# Tuning a nanobody against translation initiation factor 5A

The starting design is a nanobody (VHH) that lays its CDR3 loop along a strand of eukaryotic translation initiation factor 5A from Penicillium brevicompactum. All structures and binding outcomes here are computed predictions, with no measurements behind them.

Target sequence: MSDNDEFENNVAQTGEGQGATYSVPVSTLRKNGHVVIDGRPCRLLQVSTTTEGSDLVAEDLFTDQEIEASLPSDATVNVPTVSRKDYQLVNVDDDEGMLNLQDIEGTPRDDIRIPNGTLGDQIKADFADGKDLVVMILSAMGESKPISVREATKAE

Starting nanobody: QVQLQESGGGLVQAGGSLRLSCAASGTIDSDNTMGWYRQAPGKERELVAGISYGGSTDYADSVKGRFTISRDNAKNTVYLQMNSLKPEDTAVYYCAVYRNIGGYKIRIILYWGQGTQVTVSS

Predicted starting complex, target first:
């Protein structure tokens, strides 16, 4: 089929792991699921079906932009592969506005911005308080952001 | 950054008319559509009418022939003339600025107004 990986029994779109998307009928979309709209990975806030098709209200996973779409009932849409991965917080670089993270194998990741709002405030405050922190990173279609923080447990 | 200021809502008897206005502060790109949404209690928000910079209009089926949208590009203002009002037109009406894109009917909502109540009594 192609030089990228190929799925048996189904036609599959191939790509990088975190950047992958796949095609589904619009009828399979559900609230809190995901969809690609205008090249953007989105979370579905609302899915409404009419005799003319499906009306979607969605939110860009990374920009929070609200997007509405109306699709015919027989449409096919792309869905992003969404991943969530825990990282140990090594440092908060307030000067550059970045988090210094590492995965379980010790590989550094320093390209994640301190999130705005209460999550960012919590990360900075808890880190300054000397806590060992685990930050969960959500990724889709080549973009990533923190979505939660917790104190590491004894096993971590 | 754009702010939208709505006016013209209120209480009206069935069969009556109201005219809503929405003035935008700041610059609105010529590829943006201005329009009106409404939301009745317990119901989902719906698009009522939209008008492009070039004057192309779109209407919900429930208001065709009764409502007319117009736009003054020099004033960055959109108007909704609502005639032959029915009790089912009762809702909060929101001004919006959005961009239409793609081969789907995709609307990217850029700005919302605060809403103005329209109440149609029988």
């Amino acid at each position: 089929m192609s030089d990228n990986d190929e799925f048996e029994n189904n036609v599959a779109q191939t790509g990088e792991g975190q950047g992958a998307t796949y095609s589904v009928p619009v009828s399979t979309l559900r609230k809190n699921g995901h969809v690609v709209i205008d090249g953007r990975p989105c979370r579905l806030l609302q899915v409404s079906t009419t005799t003319e098709g499906s009306d979607l209200v969605a939110e860009d996973l990374f920009t929070d932009q609200e997007i509405e779409a109306s699709l015919p009932s027989d449409a096919t849409v792309n869905v992003p592969t969404v991943s969530r991965k825990d990282y140990q917080l090594v440092n908060v670089d307030d000067d550059e506005g970045m988090l210094n993270l590492q995965d379980i194998e010790g590989t550094p990741r320093d390209d994640i911005r301190i999130p705005n709002g209460t999550l960012g405030d919590q990360i900075k405050a808890d880190f300054a308080d000397g806590k060992d922190l685990v930050v969960m990173i959500l990724s889709a279609m080549g973009e990533s952001k923190p979505i939660s923080v917790r104190e590491a447990t004894k096993a971590e | 950054q754009v702010q939208l200021q709505e006016s013209g809502g209120g209480l009206v008897q069935a069969g009556g008319s109201l005219r809503l206005s929405c003035a935008a502060s700041g610059t609105i790109d010529s590829d943006n559509t201005m329009g009106w949404y409404r939301q009745a209690p317990g119901k989902e928000r719906e698009l009522v009418a939209g008008i492009s910079y070039g004057g192309s209009t779109d209407y919900a089926d429930s208001v065709k022939g009764r409502f007319t949208i117009s736009r003054d590009n020099a004033k960055n203002t959109v108007y909704l003339q609502m005639n032959s009002l029915k009790p089912e037109d009762t809702a909060v009406y929101y001004c919006a600025v959005y961009r239409n894109i793609g081969g789907y009917k995709i609307r990217i909502i850029l700005y919302w107004g605060q809403g103005t109540q329209v109440t149609v009594s029988s």

Residues are numbered sequentially along each chain, not by an antibody scheme.

Binder residues Lys105, Arg107 and Ile109 pair backbone to backbone with target Ser70, Glu68 and Glu66, respectively. Between them, binder Ile106 rests on target Ile37 and Ala69, and binder Ile108 on target Gln65 and Ile67. Binder Arg107 also forms a salt bridge with target Glu68, while binder Ile101 leans against target Asp38.

The framework takes part too. Its Tyr37 hydrogen-bonds to target Glu68, its Arg45 forms salt bridges with target Glu66 and Glu68, and its Glu44 hydrogen-bonds to target Gln46 and Ser48. Each mutant is built on and compared with the current lead, initially this design.

## The hydrophobic side chains of CDR3

Y104W/I106N is expected to reduce affinity. Binder Tyr104 has no stable target contact, whereas Ile106 covers a nonpolar spot formed by target Ile37 and Ala69. Asparagine's polar amide may suit that spot poorly, but the mutant cannot be placed reliably on the target, and either substitution could be responsible.

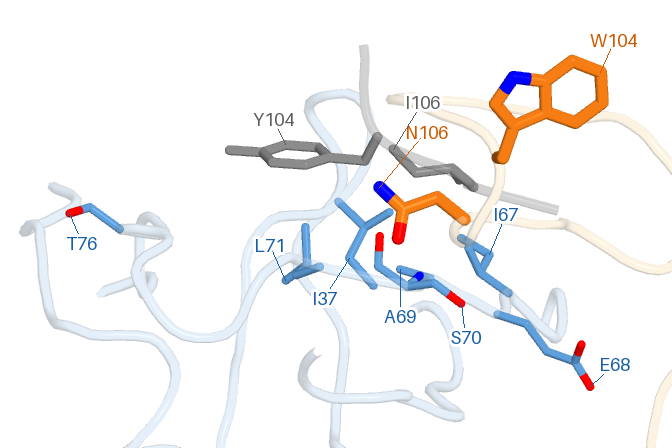
Y104W/I106N is overlaid on the starting pose near target Ile37, Ala69 and Leu71, with old side chains gray, new ones orange and target residues blue. In every panel, a dashed line is a polar contact in that particular model; a bond that most other predictions lack is treated as absent in the text.

Y104H/I109R comes out behind in the prediction. Binder Ile109 hydrogen-bonds through its backbone to target Gln65 and Glu66. Arginine might seem a natural partner for the nearby glutamates, yet no dependable bound arrangement emerges. A long, charged side chain may fit badly here, although the histidine's effect cannot be separated.

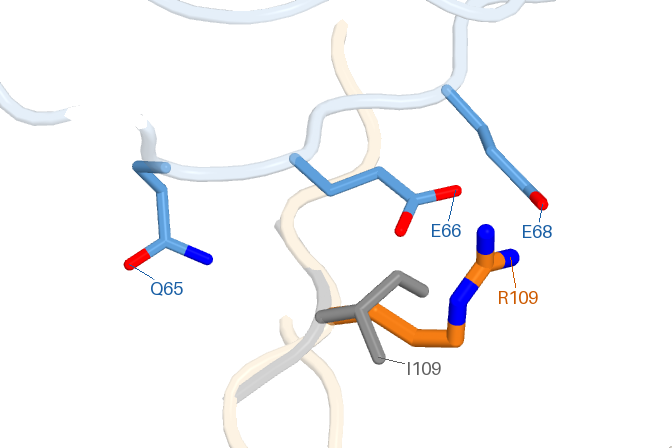
I109R is superimposed on the starting pose beside target Gln65, Glu66 and Glu68.

With I106K/I108H, predicted affinity decreases sharply. The two binder isoleucines cover a patch that includes target Ile37, Ile67 and Ala69. The new contacts are uncertain, but introducing a charge and a polar ring together probably removes much of the hydrophobic support for the paired strands.

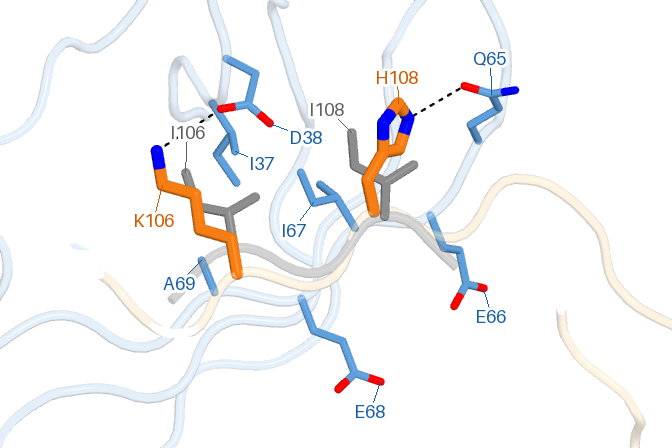
I106K/I108H is shown with target Ile37, Gln65, Ile67 and Ala69.

I101F gives a poorer predicted binder. The original isoleucine lies against Asp38 in a target loop, while the phenylalanine mutant has no trustworthy placement. This single substitution accounts for the loss, perhaps because a rigid, larger ring is awkward beside that loop.

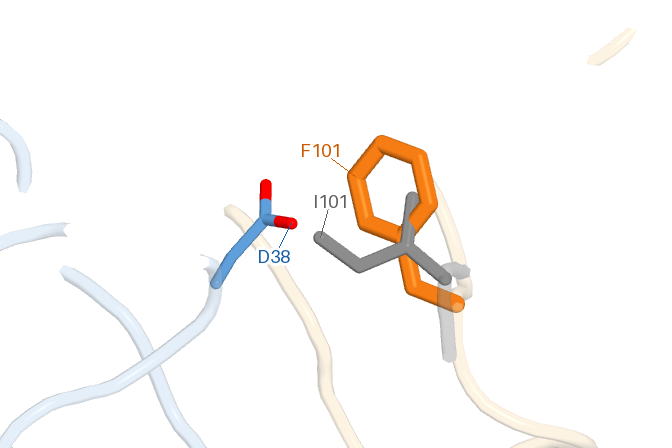
I101F is shown next to target Asp38.

I106W/I109H is computed to be unfavorable. It alters both the binder residue resting on target Ile37 and Ala69 and the one paired with target Glu66, leaving the binding geometry unresolved. Tryptophan may be too bulky for the first site, or histidine too polar for the second.

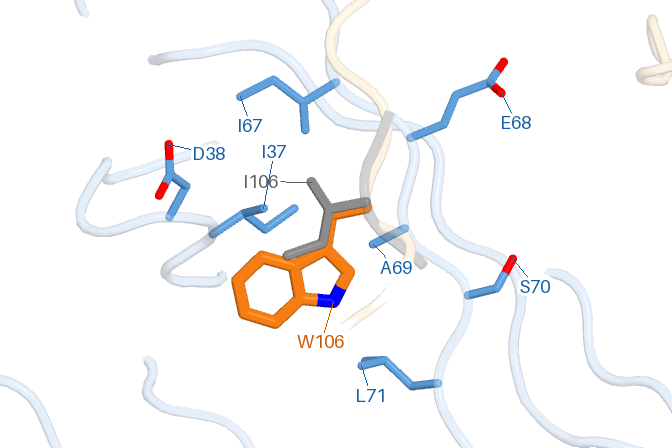
I106W is laid onto the starting pose near target Ile37, Ile67 and Ala69.

Y104M/I106F falls far behind in the prediction. Phenylalanine keeps binder position 106 hydrophobic, but no reliable complex shows it taking over isoleucine's contacts with target Ile37 and Ala69. Shape may therefore matter as well as hydrophobicity, though Met104 could share the blame. The starting design remains the current lead.

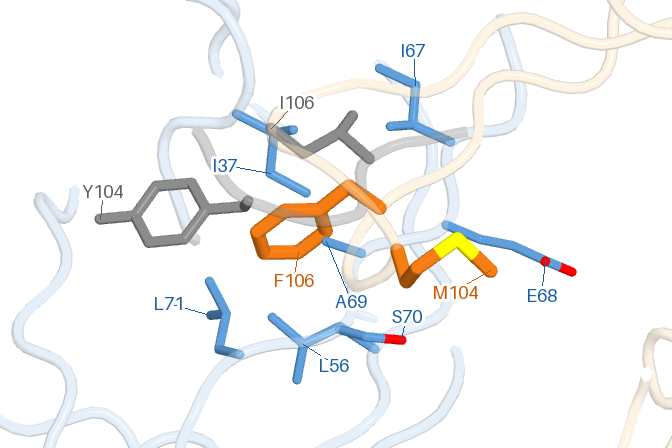
Y104M/I106F is overlaid on the starting pose among target Ile37, Leu56, Ala69 and Leu71.

## The ends of the paired strand

N32L/K105R is expected to enhance affinity and becomes the current lead. Binder position 32, in CDR1, makes no lasting target contact before or after. Arg105 keeps both lysine's positive charge and its backbone hydrogen bond to target Ser70. These unchanged contacts do not explain the gain, and neither substitution can take sole credit.

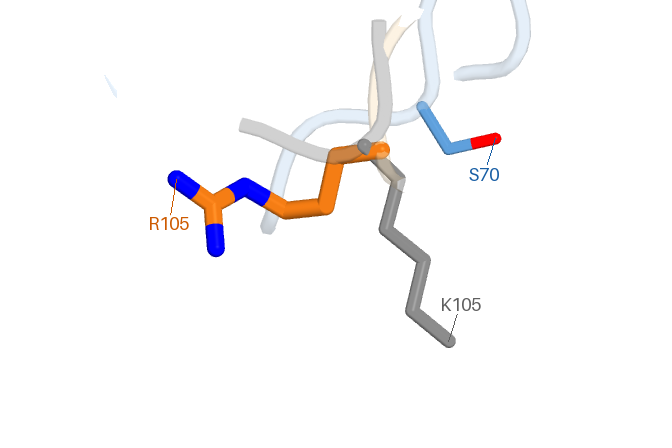
K105R is shown beside target Ser70.

Predicted affinity increases with I109L, which is carried forward. In the current lead, binder Ile109 hydrogen-bonds through its backbone to target Gln65 and Glu66 and also presses against Glu66. Leucine retains all of this and reaches target Glu68 as well, although binder Trp112 loses a hydrogen bond to Glu66.

The two side chains have the same size, but leucine branches one carbon farther from the backbone. That shape plausibly fits better against the glutamates, whose carbon stems offer nonpolar surface despite their charged tips.

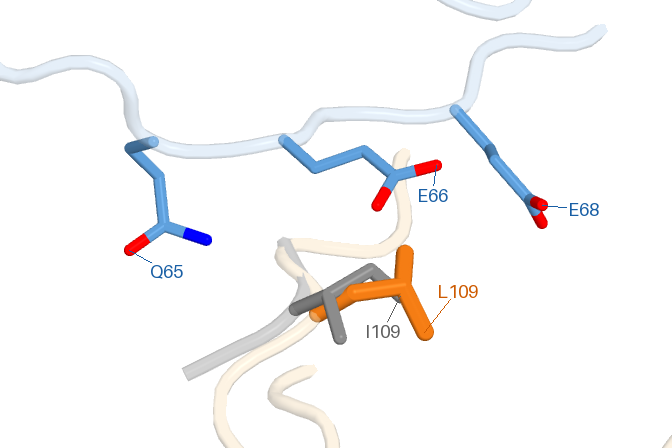
I109L is shown with target Gln65, Glu66 and Glu68.

Y104R/L110K is a poorer predicted binder than the current lead. Binder position 104 finds no steady partner as tyrosine or arginine, and position 110 only grazes target Gln65 as leucine or lysine. The contacts leave the loss unexplained, but they show that adding positive charge near an acidic target need not create salt bridges.

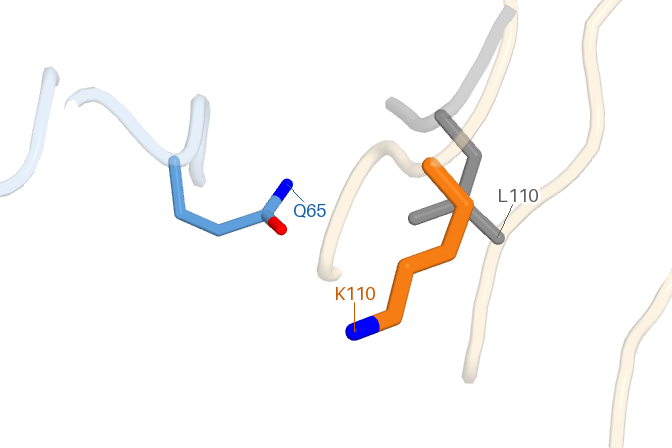
L110K is shown near target Gln65.

I101A/R105I is expected to reduce affinity. Binder Ile101 only brushes target Asp38 in the current lead, and alanine does the same. Binder Ile105 preserves the backbone bond to target Ser70, yet the nanobody shifts on the target. Lost charge at 105 or lost bulk at 101 might underlie that movement.

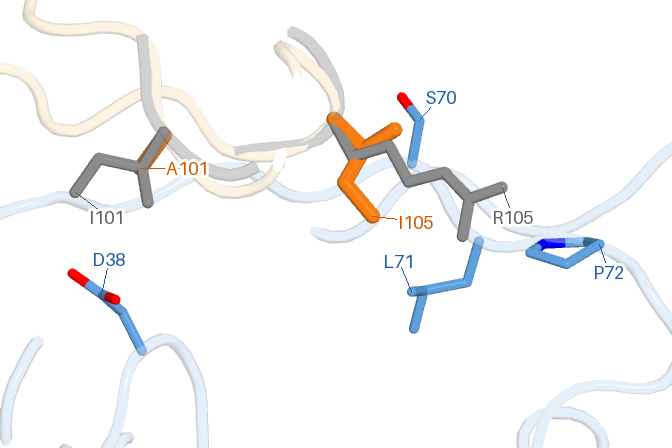
I101A/R105I is shown with target Asp38, Ser70, Leu71 and Pro72.

L110N is computed to be strongly unfavorable. Asparagine, like leucine, makes only glancing contact with target Gln65, but the binder settles differently. Its Arg105 loses the backbone bond to target Ser70, and its Tyr104 comes to rest on target Leu71. Leu110 may help hold CDR3 in shape, which would explain how a residue with so little contact affects the far end of the paired strand.

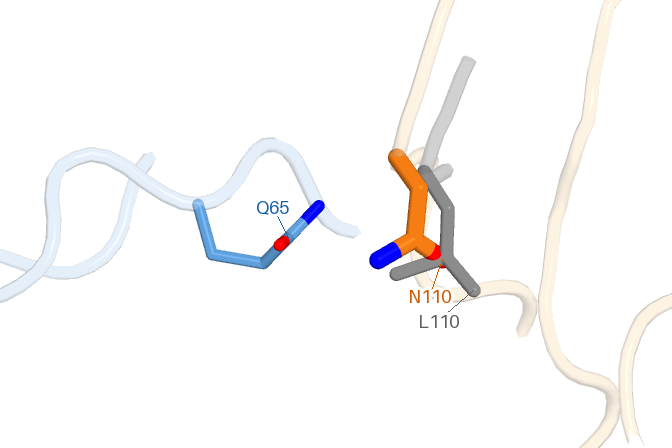
L110N is shown beside target Gln65.

Predicted affinity drops steeply with L109S/L110N. Serine is too small to reproduce binder Leu109's packing against target Glu66 and Glu68, and the mutant has no convincing bound position. Since L110N alone already causes a large predicted loss, however, serine's own cost is unknown.

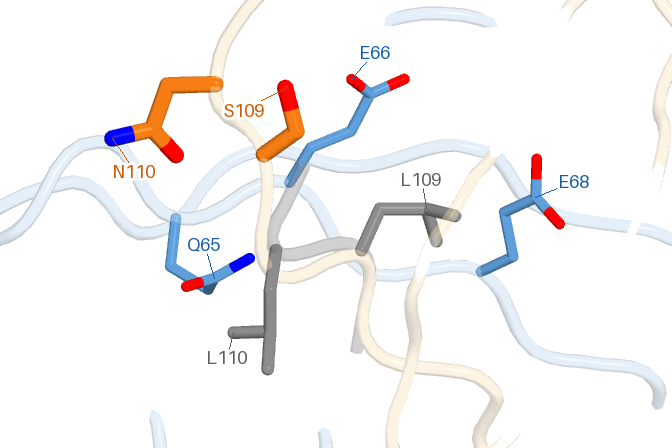
L109S/L110N is superimposed on the current lead's pose by target Gln65, Glu66 and Glu68.

## Along the strand and toward the neighboring target loop

R105P/R107Y makes a much poorer predicted binder. In the current lead, binder Arg105 pairs with target Ser70, while binder Arg107 holds target Glu68 through a backbone bond, packing and a salt bridge. The mutant's contacts cannot be assigned with confidence. Proline lacks a backbone amide hydrogen and tends to disrupt strands, and tyrosine cannot form the salt bridge, so either could do harm.

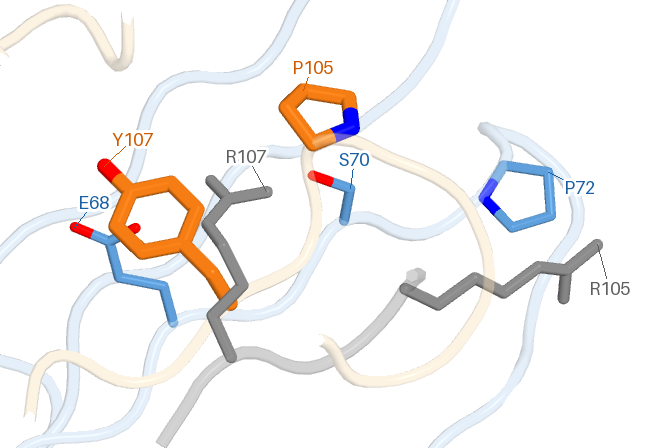
R105P/R107Y is overlaid on the current lead's pose near target Glu68, Ser70 and Pro72.

D58N/R105I is expected to reduce affinity greatly. Binder Asp58, in CDR2, has no persistent target contact, and the mutant's placement is too uncertain to tell whether Ile105 still pairs with target Ser70. Both mutants containing R105I fall behind, which suggests that isoleucine suits this position poorly, though neither tests it alone.

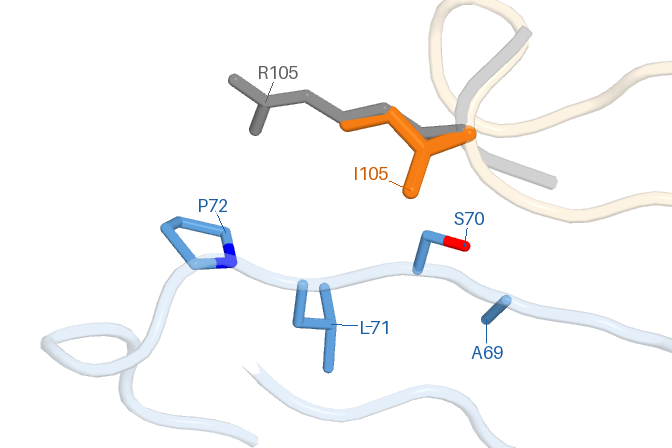
R105I is laid onto the current lead's pose beside target Ala69, Ser70, Leu71 and Pro72.

D29E/I108Y comes out ahead in the prediction and becomes the current lead. Binder position 29, in CDR1, has no steady target contact in either form. Tyr108 keeps isoleucine's packing against target Gln65 and Ile67, and adds both packing and a hydrogen bond with target Asp38.

Tyrosine seems well matched to this mixed surface, with a ring to cover nonpolar atoms and a hydroxyl able to bond to a carboxylate. That is the likeliest source of the gain, although a contribution from D29E cannot be excluded.

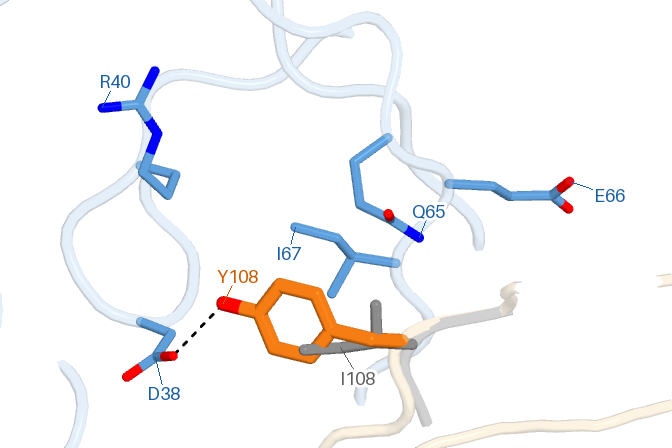
I108Y is shown among target Asp38, Arg40, Gln65 and Ile67.

## The interface as a whole

The best design overall carries D29E/N32L/K105R/I108Y/I109L. It is a far better predicted binder than the starting nanobody, and its interface is modelled with confidence.

Final nanobody: QVQLQESGGGLVQAGGSLRLSCAASGTIESDLTMGWYRQAPGKERELVAGISYGGSTDYADSVKGRFTISRDNAKNTVYLQMNSLKPEDTAVYYCAVYRNIGGYRIRYLLYWGQGTQVTVSS

The strand pairing and the framework contacts of binder Tyr37, Glu44 and Arg45 persist. In this complex, binder Arg105 also forms salt bridges with Asp3 and Glu6 in a helical stretch of the target. These are absent when K105R first enters, so they cannot be assumed to explain that earlier gain.

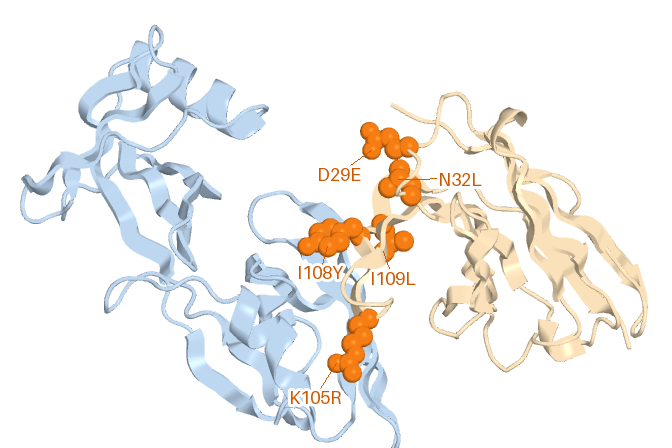
The whole final complex is shown with the target pale blue, the binder pale orange and the side chains that differ from the start as orange spheres.

The predictions favor a binder whose CDR3 positions 105, 107 and 109 pair with the backbone of target Ser70, Glu68 and Glu66. Along that stretch they favor arginine at 105 and 107 near the target's acidic groups, isoleucine at 106 against target Ile37, tyrosine at 108 spanning target Ile67 and Asp38, and leucine at 109 against the glutamate stems. Binder Ile101 and Leu110 are best retained despite their sparse contacts. Framework Tyr37, Glu44 and Arg45 supply hydrogen bonds and salt bridges, though alternatives there are untested.

Single substitutions give the clearest evidence, supporting leucine at 109 and arguing against phenylalanine at 101 and asparagine at 110. Less directly, the double mutants suggest avoiding polar or aromatic residues at 106, polar or charged ones at 109, proline or isoleucine at 105, the loss of arginine at 107, and added positive charges with no partner in reach.